The surface this antibody Fv covers is mostly helical, with exposed leucines set among polar side chains and a strand and loops along its edge. It belongs to a stress-response A/B barrel domain-containing protein from the Aspergillaceae. Every structure and binding outcome here is a computer prediction, and none has been measured.

The target sequence: MQVTHIVLLQFNPDVTPMERQNIANKIKALREECLWPETSKPYIVSIKGGADVSVEGLQNGISHAFVFVFENIEHRDYFVKSDPAHLLLLQGVKSSLAKVQVVDFVDGEVA

The starting Fv: VH: QVQLQQSGAELVKPGASVKISCKASGVTLNSLILNWVKQRPGKGLEWIGQILAAFDKVNYNGKFKGKATLTADKSSSTAYMQLSSLSSEDSAVYFCARTVYIGFRAFLEYWGQGTSVTVSS VL: DIQMTQTTSSLSASLGDRVTISCRASQDIRNFLNWYQQKPDGTVKLLIYYADKLASGVPSRFSGSGSGTDYSLTISNLEQEDIATYFCQQNYGLTSTFGGGTKLEIK

Predicted complex (target, then binder):
Amino acid sequence: MQVTHIVLLQFNPDVTPMERQNIANKIKALREECLWPETSKPYIVSIKGGADVSVEGLQNGISHAFVFVFENIEHRDYFVKSDPAHLLLLQGVKSSLAKVQVVDFVDGEVA
Amino acid sequence: QVQLQQSGAELVKPGASVKISCKASGVTLNSLILNWVKQRPGKGLEWIGQILAAFDKVNYNGKFKGKATLTADKSSSTAYMQLSSLSSEDSAVYFCARTVYIGFRAFLEYWGQGTSVTVSS
Amino acid sequence: DIQMTQTTSSLSASLGDRVTISCRASQDIRNFLNWYQQKPDGTVKLLIYYADKLASGVPSRFSGSGSGTDYSLTISNLEQEDIATYFCQQNYGLTSTFGGGTKLEIK
Repeated sequence: MQVTHIVLLQFNPDVTPMERQNIANKIKALREECLWPETSKPYIVSIKGGADVSVEGLQNGISHAFVFVFENIEHRDYFVKSDPAHLLLLQGVKSSLAKVQVVDFVDGEVA
Repeated sequence: QVQLQQSGAELVKPGASVKISCKASGVTLNSLILNWVKQRPGKGLEWIGQILAAFDKVNYNGKFKGKATLTADKSSSTAYMQLSSLSSEDSAVYFCARTVYIGFRAFLEYWGQGTSVTVSS
Repeated sequence: DIQMTQTTSSLSASLGDRVTISCRASQDIRNFLNWYQQKPDGTVKLLIYYADKLASGVPSRFSGSGSGTDYSLTISNLEQEDIATYFCQQNYGLTSTFGGGTKLEIK
């Protein structure tokens, strides 16, 4: 069962538009940089994301969203807990972030 | 279950070097972010540095640059810290500790038992 | 480097007391502040992360608060097992710093 992993970000006010773009590029690059240990091949199905363009005023300070798709729970767990490219990214960007919200779902699993 | 097993106590002479180890189990070396922490007798905790084992990337406390060298051996799932030019100020217990992330929030969740290094003439 | 100051180096209290341990950073660390407990046998345990988040398995009598440069650990209903030294730690950037520690004794 594919897992959708949603990451909502708010940058600190001092993070410039250029820095925000650089961070966003690094997040998207994870699709190529995150490798499955046994195969040494990319395992993330897709990463989509960008700046908020919503119009209802309900973003609650969130400025950017990124949506990851994994083939299964095992791949999502590895990404979150163990993937060294992901961990290196986290180390480099954590002080630029004011808020992170994460929601994961499997399509059709509502209750 | 993540466990960190450190090498045994060391008695060394001033001016020598010592290399102490931290063996990780329950986690792959590629996912290991390992920190080293110094504690002199009756004193507080002092962060030395960390290694991202997958990339051999090290971040040092500036106070310990030139004193401590952090490395990892991927084949044995073991991280090392070498201390050079030892003096009495280097007599301490040295801990290894693993960084864990929940979201972008990092902390030291798993600690080794500590390795005592005694520098005496 | 970011200096972390725990001005109280030791503190004595009675069972059942509420104690507060303070920690100050030399600059805004944006809640990248953790609290650790070191028991007399030397073992170290995470209590609080990101200023106010309770670590797994830690009793709810422990709580963290603060922001910016000023942070606190509060222990309510003090128990005998809380005899320990308490350290704050900042990990705002690529380097980290511990406070000097506060030794808690039960009188």

Numbering is sequential along each chain. Binder residues are marked VH or VL, and unmarked residues are the target's. Initially, VH covers the helical stretch from S82 to Q91 and reaches on to V100, while VL meets Q91, K94, S95 and the loop carrying N12 and D14. Each round is compared with the current lead, beginning with this design.

What does VH N30L/F55I do, when the asparagine only grazes S82 and P84 and the phenylalanine lies across P84, A85 and L88? It is predicted to be strongly deleterious. VH L30 finds P37 and Y78, but VH I55 keeps only L88. Isoleucine probably cannot span the helix as a ring does, though either mutation could be responsible.

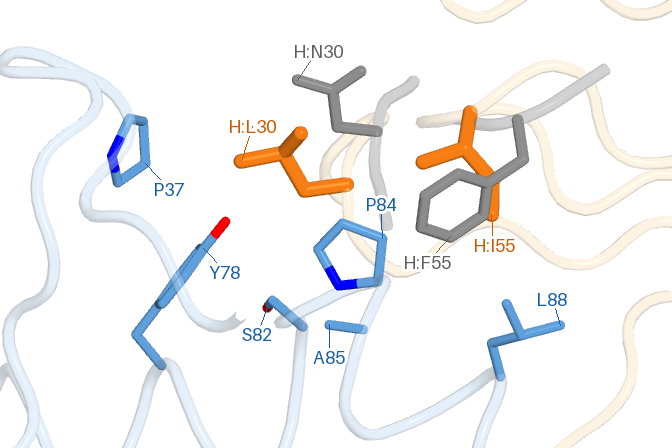
VH N30L/F55I near P37, Y78, P84, A85 and L88, with old side chains gray, new ones orange and target residues blue. In every panel, a dashed line is a polar contact in that particular model; some don't hold up in repeat predictions, and the text doesn't count them.

VH S31 rests on S82, and VH L52 on L88 and Q91, so how does the bulkier VH S31Q/L52Y fare? It is expected to be a weaker binder. VH Q31 hydrogen-bonds to S82 and VH Y52 packs against L87 and L88, yet VL R30 loses N12 and D14. Added bulk on one side may tilt the Fv away from the other.

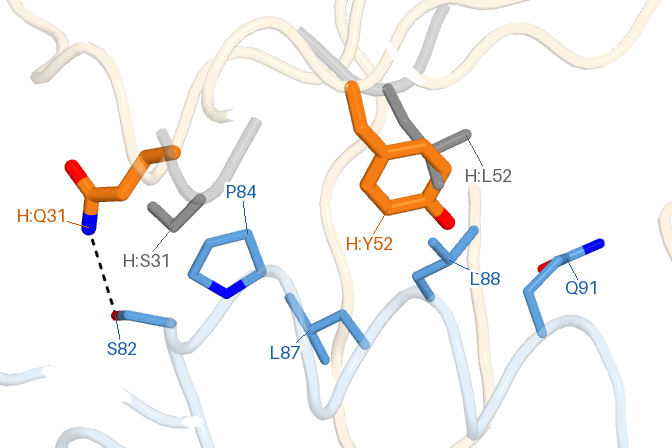
VH S31Q/L52Y beside S82, L87, L88 and Q91.

What about VL Y50K/G93A, replacing a tyrosine that brushes A98 and a glycine with a backbone hydrogen bond to K94? The pair is predicted to be neutral. Neither new residue holds a steady contact, and VL R30 trades its D14 salt bridge for a hydrogen bond to N12. A further bond from VL N91 to K94 may help offset the losses.

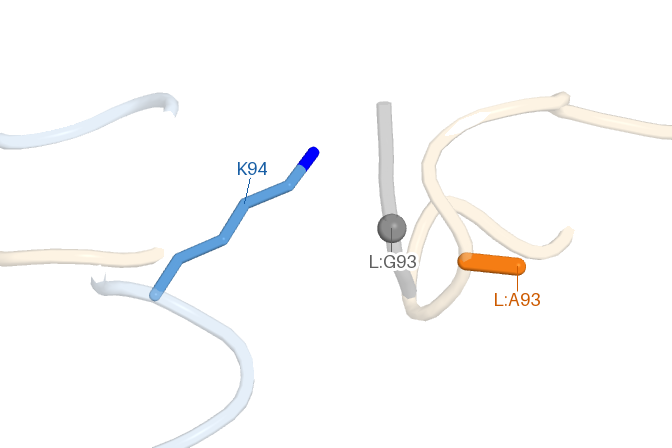
VL G93A beside K94.

VH G103, in CDR-H3, hardly meets L90, so what comes of giving it a side chain with VH G103L? This is predicted to be harmless, with no gain either. The leucine reaches V102, but that peripheral contact apparently adds little.

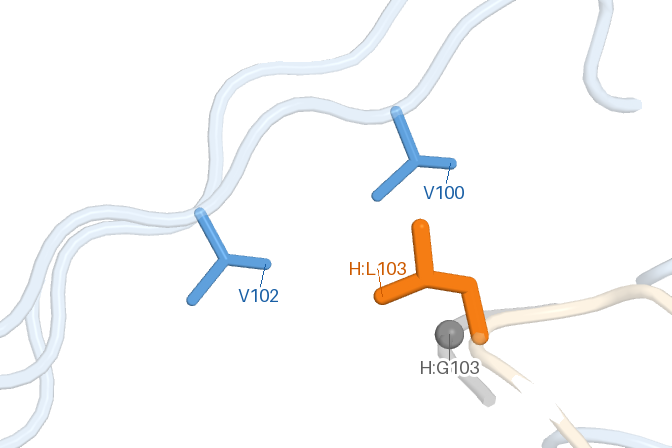
VH G103L near V100 and V102.

How does VH N30F/F104L behave, changing both the asparagine that skims S82 and P84 and the ring that lies against K94, L97 and V100? It is predicted to be very harmful. No reliable bound arrangement emerges, so there are no new contacts to read. Losing the broad ring is a plausible cause, but the other mutation cannot be excluded.

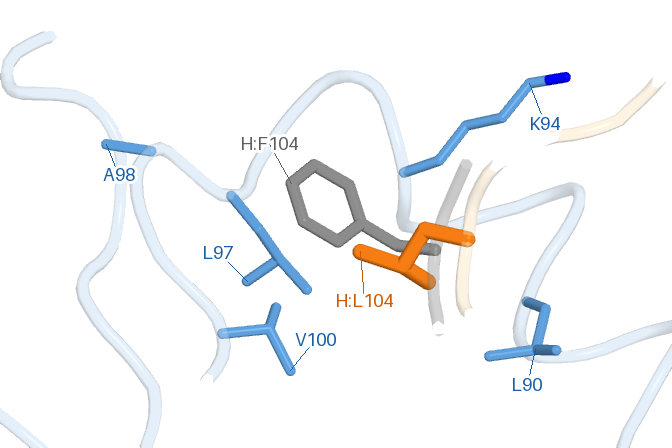
VH F104L with L90, K94, L97 and V100.

With VH L52 against L88 and Q91, and VH Y101 against L90, what follows from VH L52E/Y101I? We expect a much weaker binder. The Fv shifts, leaving VH E52 on L88 and VH I101 on L87, L90 and Q91. A carboxylate beside a leucine is probably costly, although the tyrosine ring disappears at the same time.

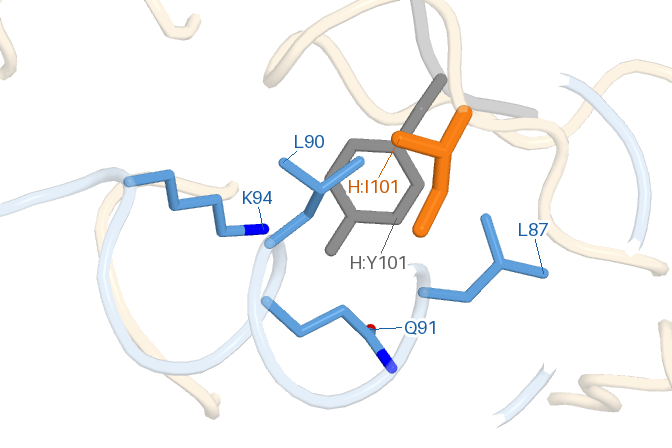
VH Y101I among L87, L90, Q91 and K94.

Back at the glycine that scarcely reaches L90, what does VH G103Y do? The mutation is predicted to be severely deleterious. Tyrosine touches V102, as leucine did, but VH I33 loses L87, VH K57 loses L88 and VL G93 loses its bond to K94. There seems to be room for a flexible side chain here, while a large rigid ring disturbs the fit.

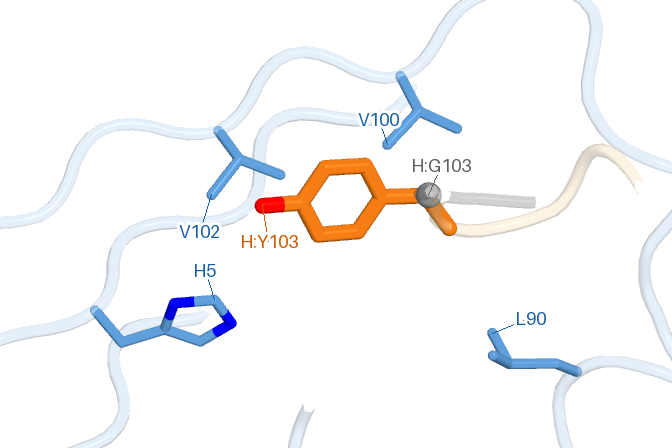
VH G103Y near H5, L90, V100 and V102.

VL R30 packs against N12 and forms a salt bridge with D14, so what is the effect of VL R30H? It is predicted to be harmful. Histidine only brushes N12, and the bridge is gone. Being shorter and mostly uncharged, it is probably a poor partner for the aspartate.

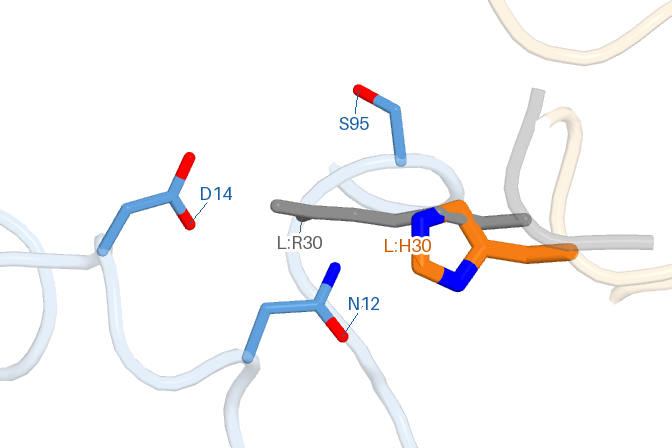
VL R30H facing N12, D14 and S95.

What happens when VL Y92W enlarges the aromatic residue resting on S95? The result is expected to be a far weaker binder. Tryptophan touches both K94 and S95, but VL F32 leaves S95 and VL R30 loses its salt bridge. The larger ring may crowd its CDR-L1 neighbors.

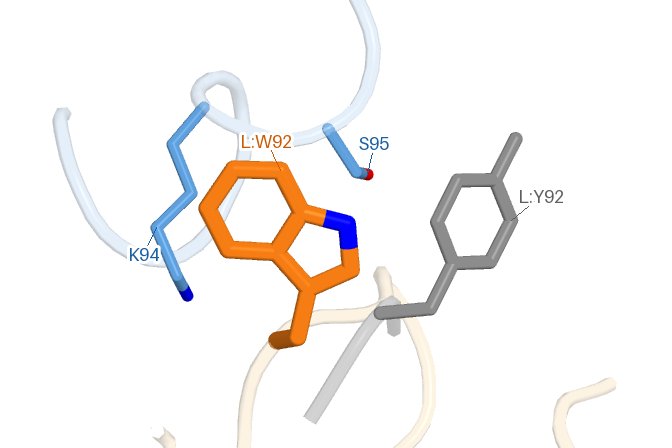
VL Y92W beside K94 and S95.

VH N59 makes only glancing contact with Q91, so how much does VH N59L matter? It is predicted to be highly deleterious. Leucine is just as loosely engaged, while VH L52 loses Q91 and VL loses contacts with D14 and S95. Nothing local explains so large an effect, though the asparagine may help organize the loops.

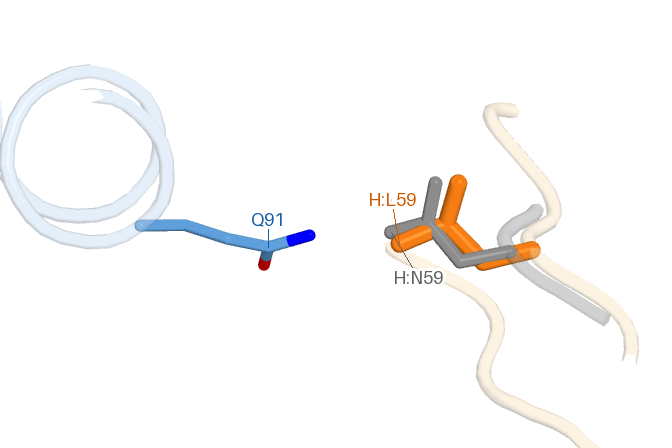
VH N59L near Q91.

What of VH I33L/F104A, where the isoleucine sits on L87 and the phenylalanine covers K94, L97 and V100? The pair is predicted to be very harmful. Again the Fv has no dependable placement on the target. Both variants lacking the VH F104 ring behave this way, which suggests an anchor, although neither changes it alone.

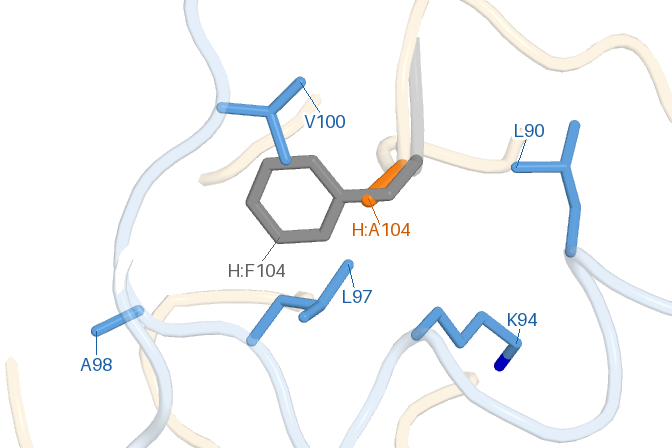
VH F104A, overlaid on the current lead's pose, with L90, K94, L97 and V100.

How does VL R30L do, putting a hydrophobic side chain where arginine meets N12 and D14? A much weaker binder is expected. Leucine merely grazes N12 and S95, and CDR-L3 loses contacts with Q91 and K94. As with histidine, the likely problem is that nothing pairs with the charge on D14.

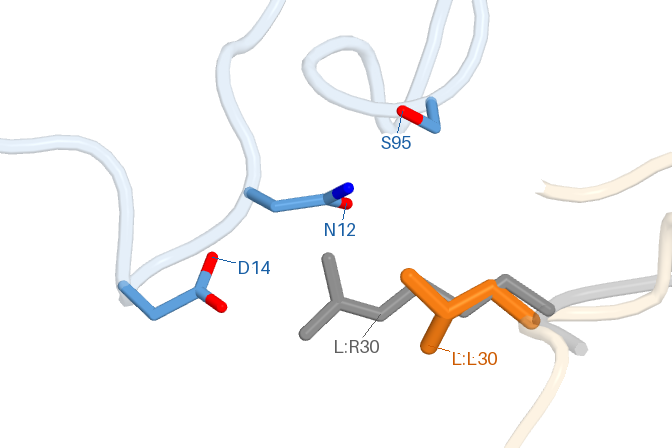
VL R30L facing N12, D14 and S95.

What does VH F55P do by itself to the ring's hold on P84, A85 and L88? It is predicted to be deleterious. Proline keeps only L88, just as isoleucine did. That shared loss suggests the aromatic face is valuable for covering P84 and A85, though proline may also constrain the loop.

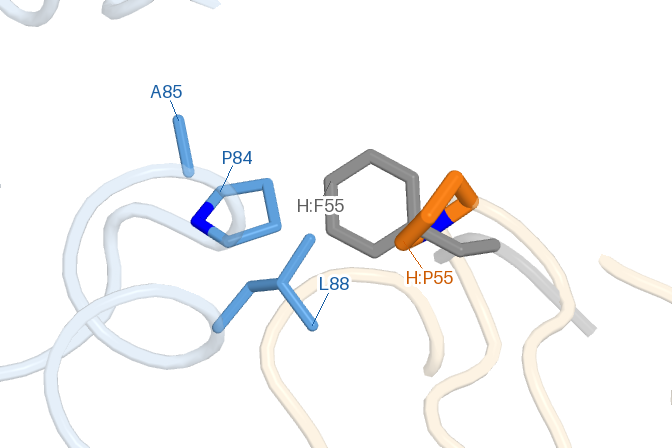
VH F55P against P84, A85 and L88.

What if VH N30D places a charge on the residue that lightly touches S82 and P84? This is predicted to be beneficial, and it becomes the current lead. Aspartate touches the same residues just as lightly, and VH L52 lets go of Q91, so the contacts do not explain the gain. Longer-range electrostatics or a better-shaped loop could be involved.

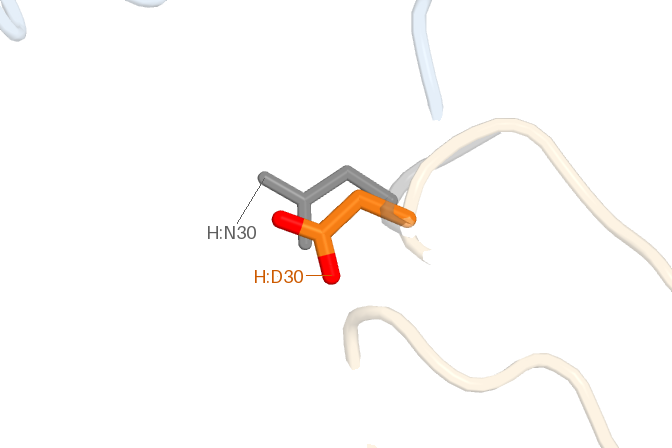
VH N30D, with no target residue close enough to be drawn.

With VH D30 carried forward, what does VL G93D do to the glycine whose backbone bonds to K94? It is predicted to be strongly harmful. Despite the nearby lysine, aspartate makes no lasting contact. The alanine variant also lost this bond, without a net penalty, so aspartate's size or charge is probably the added burden.

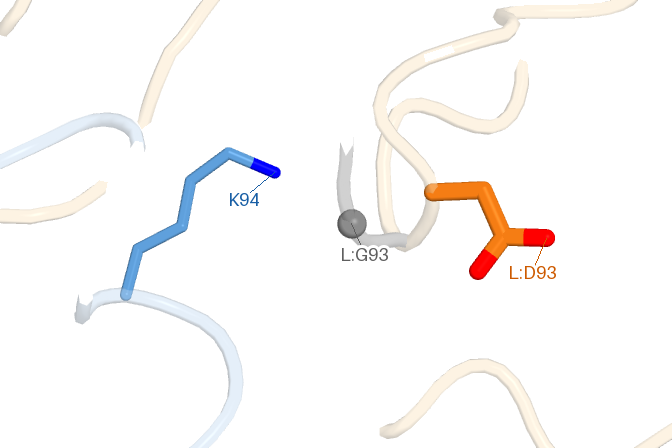
VL G93D beside K94.

How does a small polar residue, VL R30T, fare in place of the arginine that reaches N12 and D14? It is expected to be a far weaker binder. Threonine has no stable target contact, and VH S31 loses a hydrogen bond to the S82 backbone. Taken with histidine and leucine, this points to a need for length and positive charge.

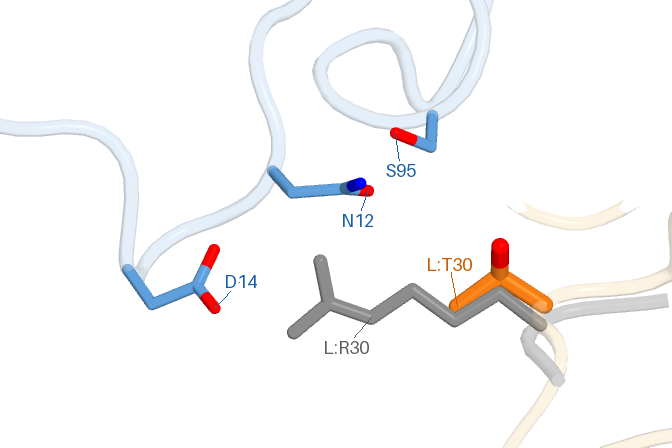
VL R30T facing N12, D14 and S95.

In the current lead, VH Y101 touches L90 and K94, and VL F32 touches K94 and S95, so what does VH Y101F with VL F32H bring? The combination is predicted to be helpful and takes the lead. VH F101 adds Q91 to its contacts, while VL H32 gives up S95 but hydrogen-bonds to the K94 backbone. VH F104 gains K99, and VH A106 gains K94. A closer fit around that lysine is the likely reason, but the credit cannot be divided between the mutations.

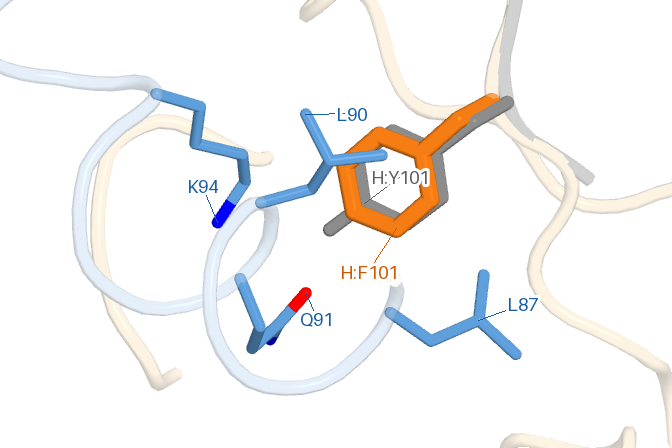
VH Y101F among L87, L90, Q91 and K94.

The best design overall therefore carries VH N30D/Y101F and VL F32H. It is predicted to be a much stronger binder than the start, with a confidently modelled interface.

Its sequence: VH: QVQLQQSGAELVKPGASVKISCKASGVTLDSLILNWVKQRPGKGLEWIGQILAAFDKVNYNGKFKGKATLTADKSSSTAYMQLSSLSSEDSAVYFCARTVFIGFRAFLEYWGQGTSVTVSS VL: DIQMTQTTSSLSASLGDRVTISCRASQDIRNHLNWYQQKPDGTVKLLIYYADKLASGVPSRFSGSGSGTDYSLTISNLEQEDIATYFCQQNYGLTSTFGGGTKLEIK

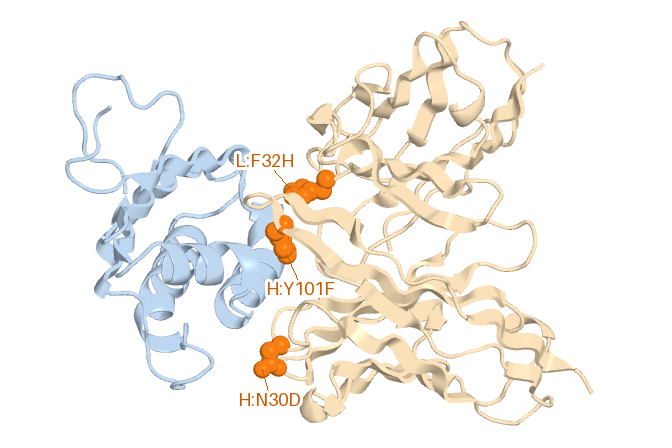
The whole final complex, with the target pale blue, the binder pale orange and side chains that differ from the start as orange spheres.

So what does this target want from a binder? The predictions favor aromatic cover for its hydrophobic patches: VH F55 over P84, A85 and L88, VH F101 on L90, and VH F104 across K94, L97, K99 and V100, with VH L52 also on L88. They favor polar partners in between, with VH S31 bonding to S82, VH Q50 to Q91, and VL H32, N91 and G93 to K94. At the edges, they prefer the long, positive VL R30 opposite D14 and an aspartate at VH 30.

They argue against shrinking the rings at VH 55 and 104, replacing VL R30 or VH N59, placing large rings at VH 103 or tryptophan at VL 92, and putting aspartate at VL 93. An extra contact is expected to help little if it unsettles the rest of the interface.